# Substitutions in a nanobody directed against UPF0235 protein HKL88_03175

The target was UPF0235 protein HKL88_03175 from a Bacteroidia bacterium.

Target sequence: MLVIFVKVKPGASHNELHVESPNMLSVKIKAKPVDGQANRYLVDYLAEKLNISRSKITIQKGASSRMKRIALGMVQSEWDEILKKISA

Starting nanobody, numbered sequentially: QVQLQESGGGLVQPGGSLRLSCAASGDLSGFHSGGWYRQAPGHQRELVAVKFEGDEADYTESVKGRFTISRDNARKMVYLQMNSLKPEDTAVYYCNASERKRRRRRRKYTYYWGQGTQVTVSS

Backbone model:
């Protein structure tokens, strides 16, 4: 079980993902900040962009509304490989 | 080009405090975020704390209320104040700093690791 942090900017003109540091992503999503809609959209976008199943992505409580704490159903070595692909 | 140097580690008794410092040398002109990670023997590296521009910070659950990350943007420094230390906090602590630069027509994030500083909490 691996935890990452995702800084989210909802209501953007386009979807965008950047790796800021090994456990920190910055993400823009087009979804508006409405009752859970942004969270569902975020999970869908991450699953697509990271090329992993939605079931491996869990948004945890305790993070700010702008910074999501996300549990990934994987180990650090698997995440490190994904980072290499999306940072290229 | 950019090098990160940690300091402030050492041996401390349970309940004690240490303050880690991380200094960036070289041209870190687009400083965007700083963070602390740790790795204990036989464990994978884990995020401890992260600090963004502005006042936002986040922490792994096991250190909340005990550790405080801060930074000095002008001096390109990142700090970790560690209070109420426990044996479970024993690890090598690594600084990580990122910058955001324009490269051609797009943003580029680059992050850098420090060499690590040992923190040992032992009675």
């Amino acid at each position: 079980m691996l935890v990452i942090f995702v800084k989210v900017k909802p209501g953007a003109s386009h979807n965008e993902l950047h790796v800021e540091s090994p456990n920190m992503l910055s993400v823009k999503i087009k979804a508006k900040p409405v009752d859970g809609q942004a969270n569902r959209y975020l999970v869908d976008y991450l699953a697509e962009k990271l090329n992993i199943s939605r079931s491996k992505i869990t948004i945890q409580k305790g993070a700010s509304s702008r910074m999501k704490r996300i549990a990934l159903g994987m180990v650090q070595s698997e995440w490190d490989e994904i980072l290499k692909k999306i940072s290229a | 080009q950019v090098q990160l140097q940690e300091s402030g580690g050492g041996l401390v008794q349970p309940g004690g405090s240490l303050r880690l410092s991380c200094a960036a040398s070289g041209d870190l002109s687009g400083f965007h975020s700083g963070g602390w990670y740790r790795q204990a023997p036989g464990h994978q590296r884990e995020l401890v704390a992260v600090k963004f521009e502005g006042d936002e910070a986040d922490y792994t659950e096991s250190v909340k209320g005990r550790f405080t990350i801060s930074r000095d943007n002008a001096r390109k420094m990142v700090y970790l104040q560690m209070n109420s230390l426990k044996p479970e906090d024993t690890a090598v602590y690594y600084c990580n700093a990122s910058e955001r630069k324009r490269r051609r027509r797009r943003r580029k994030y680059t992050y850098y690791w420090g060499q690590g500083t040992q923190v040992t909490v032992s009675s």

All structures and all statements about binding come from computed predictions, not measurements.

## Phe52→Glu, Asp58→Phe and Lys108→Arg

Predicted affinity after Phe52→Glu, Asp58→Phe and Lys108→Arg stood far above that of the starting design. In CDR2, Phe52 had rested on the target's Met24 and Met67. Glu52 instead formed a salt bridge with target Lys7, despite lying near the like-charged Glu20. Phe58 gave up the aspartate's salt bridge to target Arg69 but covered Phe5, Met24 and Met67. Arg108, in CDR3, only grazed the target.

The exchange plausibly matched an aromatic ring to a hydrophobic patch and an acid to a lysine, although the pose also shifted and no substitution was isolated. All three were carried forward.

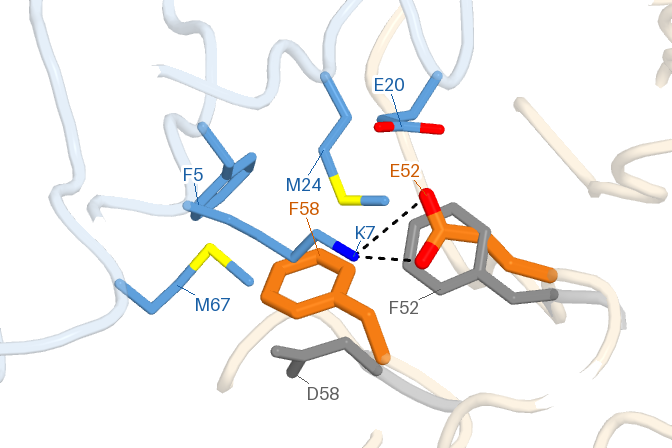
Phe52→Glu and Asp58→Phe near target Phe5, Lys7, Glu20, Met24 and Met67, with the old binder laid onto the new pose (old side chains gray, new orange, target blue). These views use one predicted model apiece and draw its polar contacts as dashes; the text counts only contacts that most of the models share.

## Ser33→Ala, Asn96→Leu and Arg107→Pro

Carrying Ser33→Ala, Asn96→Leu and Arg107→Pro, the nanobody was predicted to bind far more weakly than the best design so far. Ser33, in CDR1, had hydrogen-bonded to the backbone of target Glu20, Asn96 had lain against target Pro22, and Arg107 had no steady partner. Alanine lacks a hydroxyl and proline constrains a loop, but no reliable pose emerged to show what mattered.

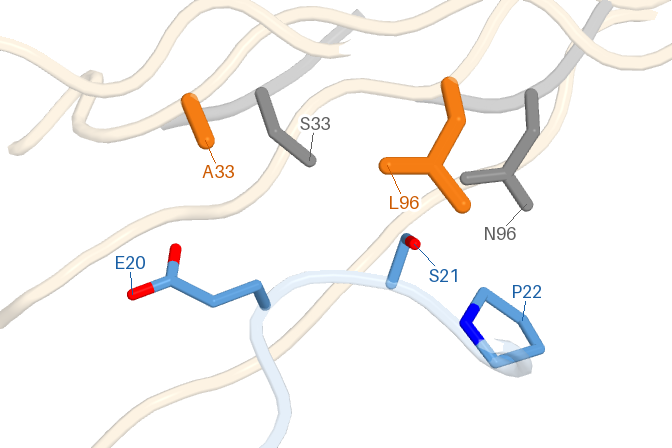
Asn96→Leu and Ser33→Ala beside target Glu20, Ser21 and Pro22.

## Glu52→Tyr, Phe58→Ile and Arg100→Tyr

Glu52→Tyr, Phe58→Ile and Arg100→Tyr appeared to impair modelled binding severely. Ile58 kept the phenylalanine's partners, and Tyr52 hydrogen-bonded to target Ser21. However, Glu52's salt bridge to target Lys7 disappeared, as did the one from Arg100 in CDR3 to target Glu20. The lost charge pairs were the likeliest cause.

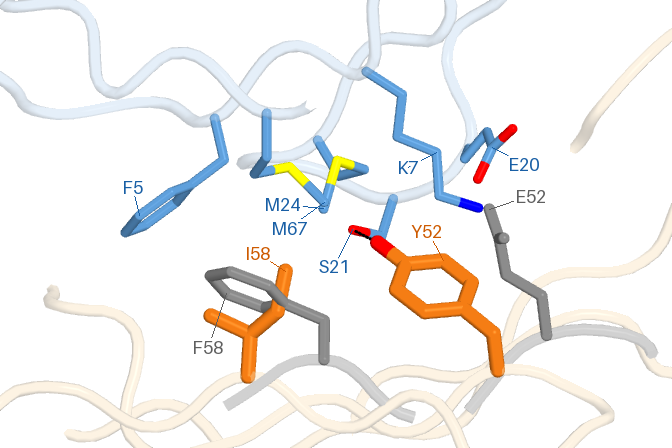
Glu52→Tyr and Phe58→Ile with target Phe5, Lys7, Glu20, Ser21, Met24 and Met67.

## Asn96→Asp, Arg100→Gly and Tyr111→His

Computed affinity after Asn96→Asp, Arg100→Gly and Tyr111→His fell far below that of the best design so far. In CDR3, Asn96 and Tyr111 had both touched target Pro22, while Arg100 paired with target Glu20. Adding an acid and removing a base may have suited this acidic neighbourhood poorly, but the complex was too uncertain to interpret.

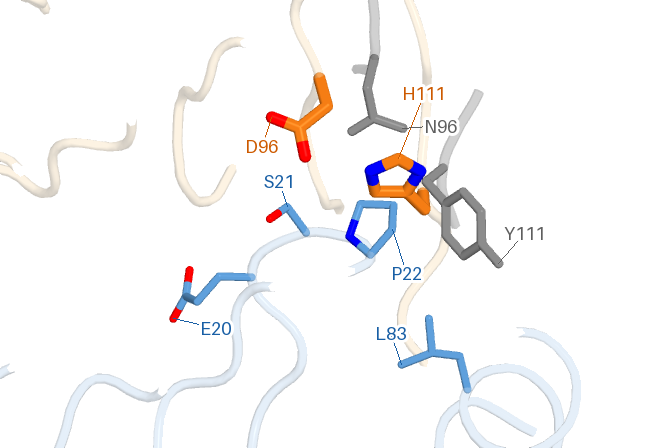
Tyr111→His and Asn96→Asp near target Glu20, Ser21, Pro22 and Leu83.

## Phe58→Tyr, Arg100→Gly and Tyr111→Arg

With Phe58→Tyr, Arg100→Gly and Tyr111→Arg, the nanobody was expected to be a much weaker binder. The substitutions added a hydroxyl at the target's hydrophobic patch, removed the arginine paired with its Glu20, and put a charge in place of the ring on its Pro22. Without a dependable pose, their effects could not be separated.

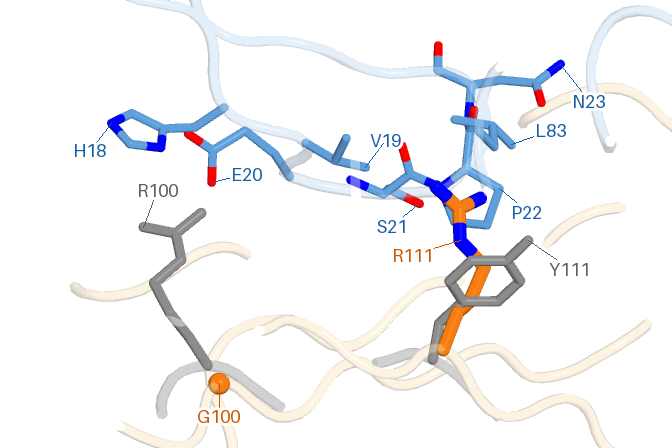
Tyr111→Arg and Arg100→Gly, with the variant laid onto the earlier design's pose, beside target His18 to Asn23 and Leu83.

## Glu52→Tyr

Glu52→Tyr alone appeared to weaken predicted binding greatly. The tyrosine leaned on target Glu20 but could not replace the salt bridge to Lys7, and the binder's Ser33 and Val50 also lost contacts. The acid's attraction to the lysine seemed to outweigh any repulsion from Glu20.

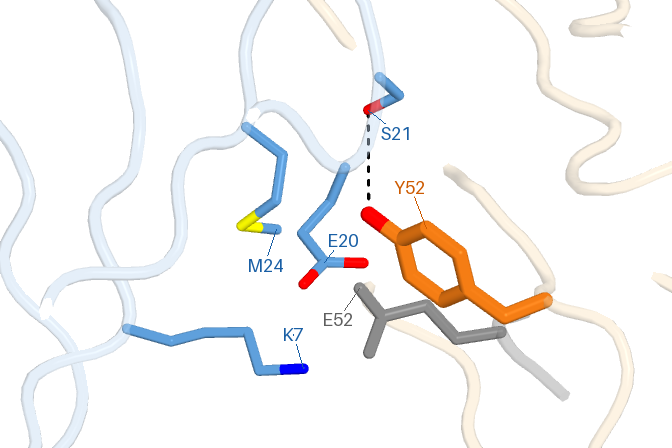
Glu52→Tyr among target Lys7, Glu20, Ser21 and Met24.

## Val50→Asp, Glu56→Arg and Ser98→Val

Modelled affinity after Val50→Asp, Glu56→Arg and Ser98→Val lay far below that of the best design so far. Val50, in CDR2, had sat against target Ser21 and Met24, whereas Asp50 brought a negative charge against Met24 and close to Glu20. Val98 met target Ser21, and position 56 remained without a steady partner. Repulsion at position 50 was a plausible cause, though not isolated.

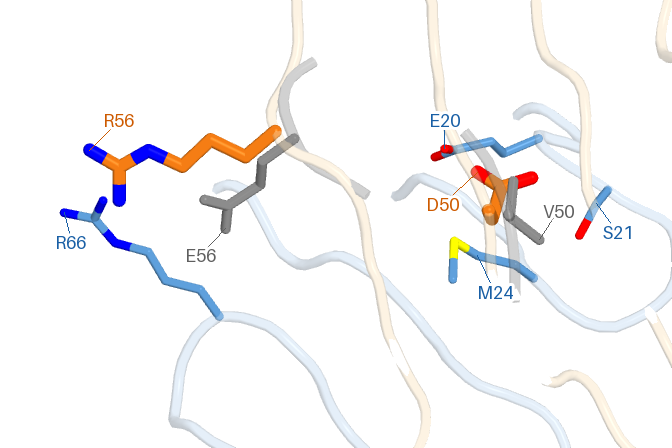
Val50→Asp and Glu56→Arg with target Glu20, Ser21, Met24 and Arg66.

## Arg100→Phe

Carrying Arg100→Phe, the nanobody was predicted to be a far weaker binder. The salt bridge to target Glu20 vanished, and the ring found no lasting contact. This single substitution suggested that the positive charge mattered, consistent with the tyrosine and glycine variants.

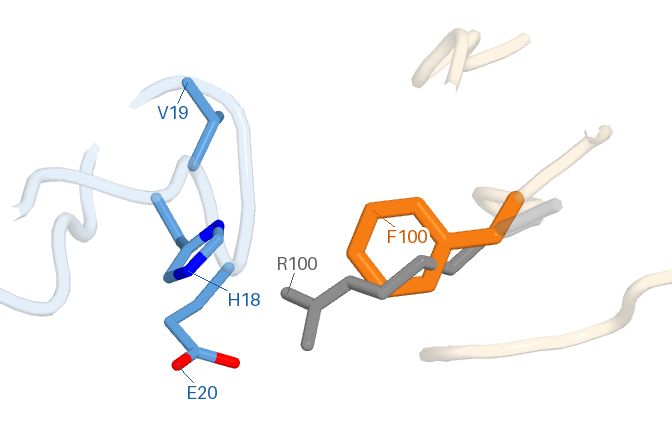
Arg100→Phe near target His18, Val19 and Glu20.

## Tyr109→Val

Tyr109→Val appeared to reduce computed binding. The CDR3 tyrosine had lain on target Val19, while valine only brushed Val19 and Ser87. The shorter side chain probably could not cover this strand.

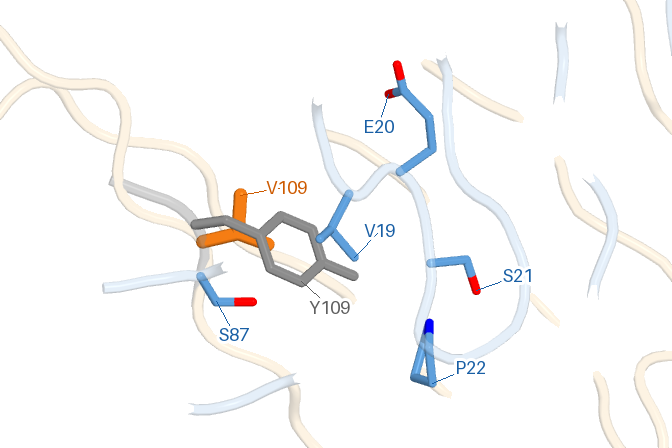
Tyr109→Val beside target Val19 to Pro22 and Ser87.

## Val50→Leu

Predicted affinity after Val50→Leu was lower than that of the best design so far. Leucine touched the same target residues, Ser21 and Met24, but the binder's Glu52 lost Met24 and its Arg45 lost a salt bridge to target Asp80. The extra bulk may have disturbed a close fit.

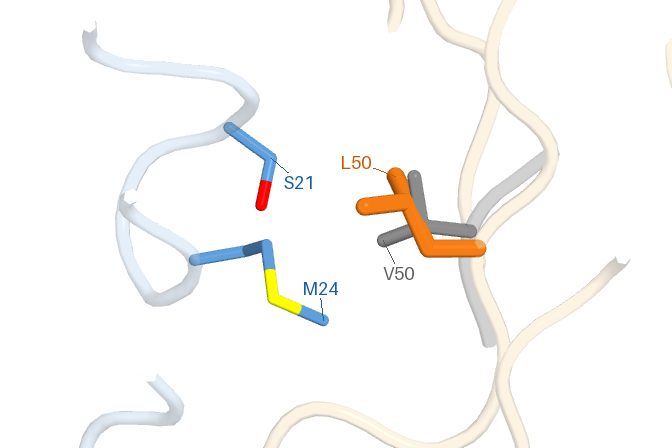
Val50→Leu against target Ser21 and Met24.

## Glu56→Leu

With Glu56→Leu, the nanobody was expected to bind more weakly. The CDR2 glutamate had no steady contact, and leucine merely skimmed target Met67. Elsewhere, the binder's Tyr37 and Val50 let go of target Ser21, and Ser98 took over from Ser33 at the Glu20 backbone. Local contacts did not explain the decline.

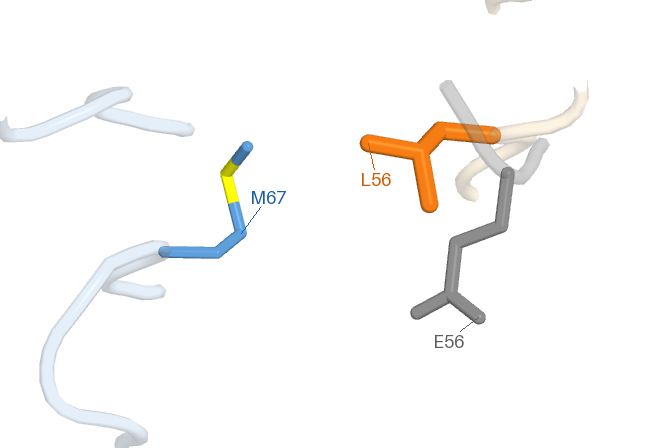
Glu56→Leu near target Met67, with the old binder laid onto the new pose.

## Ser33→Arg, Glu56→Trp and Ser98→Arg

Ser33→Arg, Glu56→Trp and Ser98→Arg appeared to damage predicted binding badly. Both serines had lain by target Glu20, while Glu56 was unpaired. Arginines might complement that acid, but were perhaps too large for these sites. No trustworthy pose was available to confirm this.

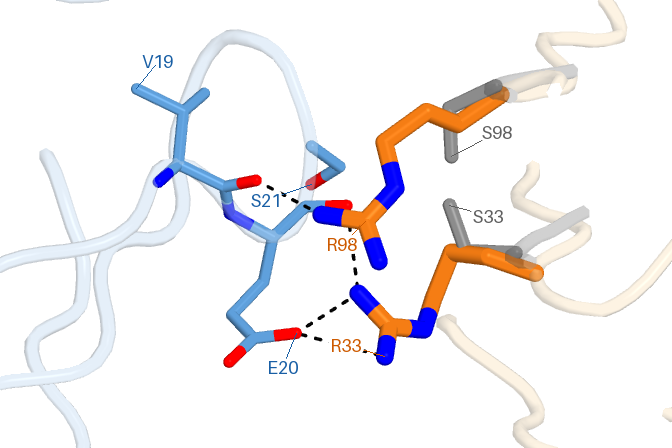
Ser33→Arg and Ser98→Arg near target Val19, Glu20 and Ser21.

## Arg107→His

Computed affinity after Arg107→His was below that of the best design so far. Unlike the arginine, this CDR3 histidine settled against target His18, although the binder's Arg45 lost its salt bridge to target Asp80. The contacts offered no clear explanation.

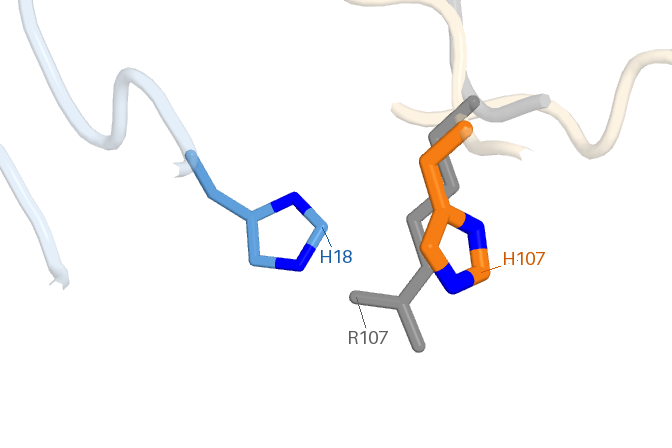
Arg107→His beside target His18.

## Ser33→Lys, Ser98→Thr and Arg107→Asn

Carrying Ser33→Lys, Ser98→Thr and Arg107→Asn, the nanobody was modelled as a far weaker binder. Lys33 traded the serine's backbone hydrogen bond for a salt bridge with target Glu20, and neighbouring His32 lost its own hydrogen bond to that residue. Thr98 touched the target lightly, and Asn107 had no steady contact. The new charge pair may have displaced better-fitting hydrogen bonds.

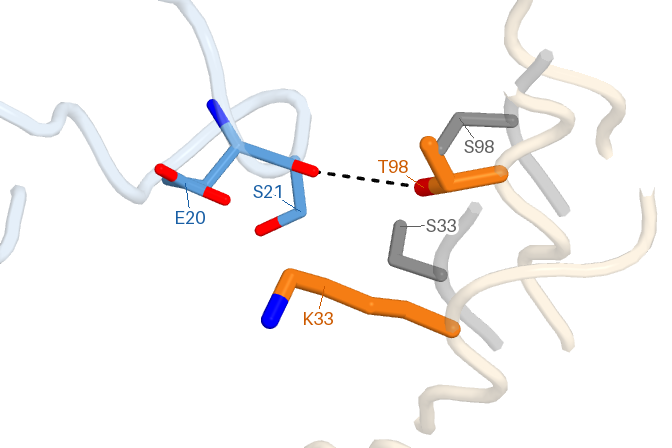
Ser33→Lys and Ser98→Thr with target Glu20 and Ser21.

## Ser98→Thr

Ser98→Thr alone appeared to improve predicted binding. The CDR3 serine had just reached target Glu20, whereas threonine also brushed Ser21 and Pro22. The binder's His32, Leu47 and Arg107 gained packing, although Arg45 lost its salt bridge. The added methyl group may have tightened the fit while preserving the hydroxyl. This substitution was carried forward, and its result pointed to the other two as the cause of the preceding loss.

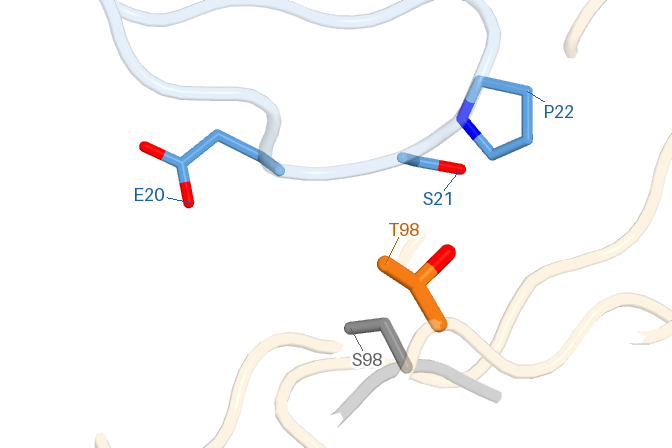
Ser98→Thr beside target Glu20, Ser21 and Pro22.

## Gly54→Asn, Arg107→Tyr and Tyr111→Phe

Modelled affinity after Gly54→Asn, Arg107→Tyr and Tyr111→Phe rose above that of the best design so far, the Thr98 variant. Phe111 kept the tyrosine's packing on target Val19, Pro22 and Leu83 and added Ser87. Tyr107 lay on target His18, as the arginine had, and position 54 still made no steady contact. The binder's Tyr109 gained a backbone hydrogen bond with target Ser87, and Glu56 replaced Asp55 as a partner of target Lys7.

A ring without a hydroxyl may have better suited the largely nonpolar site around position 111, but credit could not be divided. All three substitutions were retained.

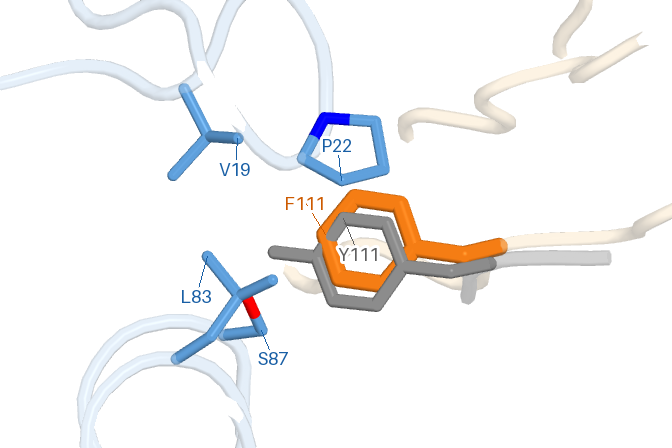
Tyr111→Phe among target Val19, Pro22, Leu83 and Ser87.

## Thr110→Ser

With Thr110→Ser, the nanobody was predicted to bind about as well as the best design so far. Neither side chain at this CDR3 position engaged the target, and the binder's Arg106 lost its hydrogen bond to the backbone of target Ala88 at no evident cost. Threonine was kept.

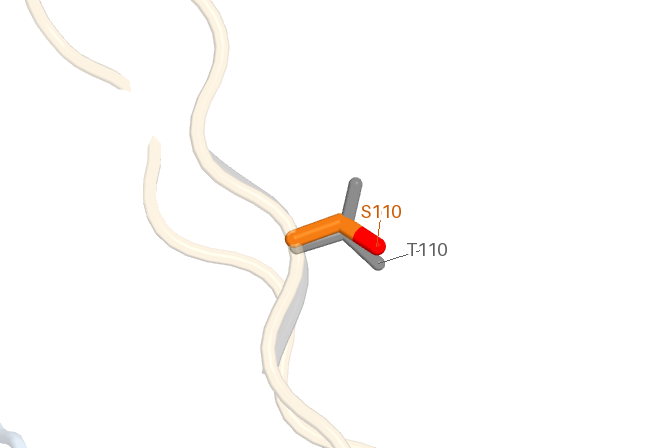
Thr110→Ser, with no target residue close enough to be drawn.

## Arg106→Thr

Arg106→Thr appeared to leave computed binding essentially unchanged. This CDR3 substitution removed the hydrogen bond to target Ala88 and loosened contacts with Ser87, while the binder's Tyr109 gained packing on target His18. The bond to the target's final residue again seemed dispensable, and the variant was not adopted.

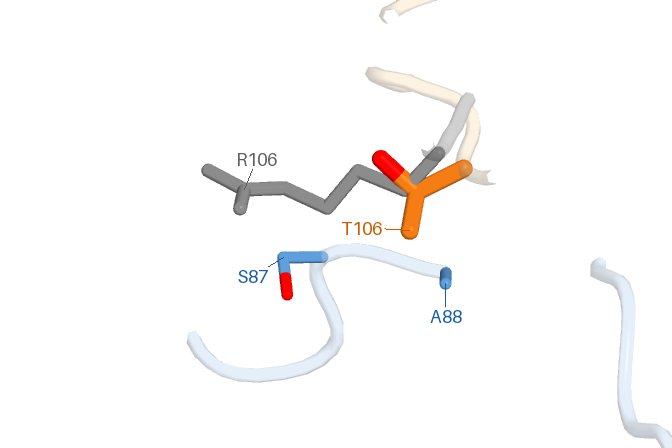
Arg106→Thr near target Ser87 and Ala88.

## The final design

The best design overall combined Phe52→Glu, Gly54→Asn, Asp58→Phe, Ser98→Thr, Arg107→Tyr, Lys108→Arg and Tyr111→Phe. Its interface was modelled with confidence, and its predicted binding far exceeded that of the starting nanobody.

Final sequence: QVQLQESGGGLVQPGGSLRLSCAASGDLSGFHSGGWYRQAPGHQRELVAVKEENDEAFYTESVKGRFTISRDNARKMVYLQMNSLKPEDTAVYYCNATERKRRRRRYRYTFYWGQGTQVTVSS

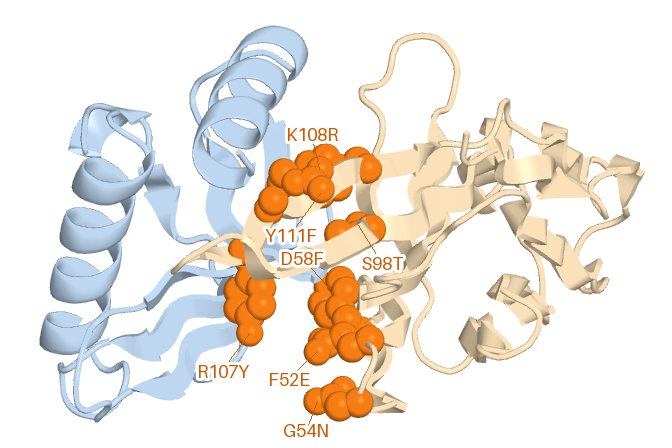
The final complex, with the target pale blue, the binder pale orange and side chains that differ from the start as orange spheres.

## What the target wants from a binder

On the target's strands, the predictions favored an acid at binder position 52 facing Lys7, joined in the final design by Glu56, and a hydrophobic residue at 58 over Phe5, Met24 and Met67, where the best design had phenylalanine. Beside these, compact Val50 suited target Ser21 and Met24 better than leucine did.

Around target Glu20, they favored small hydroxyl-bearing residues, Ser33 and Thr98, alongside the hydrogen-bonding His32. Arginine was preferred at 100, although its salt bridge was not among the final model's steady contacts. Aromatic residues at 107, 109 and 111 covered the target's His18, Val19, Pro22, Leu83 and Ser87, while framework Tyr37, Leu47 and Trp113 held the Pro22–Asn23 loop.

The predictions disfavored tyrosine at 52, phenylalanine at 100, valine at 109, leucine at 56 and histidine at 107. On the weaker evidence of combined substitutions, they also argued against an acid at 50 and long basic side chains at 33 or 98. Positions 106 and 110 tolerated the small polar replacements tried.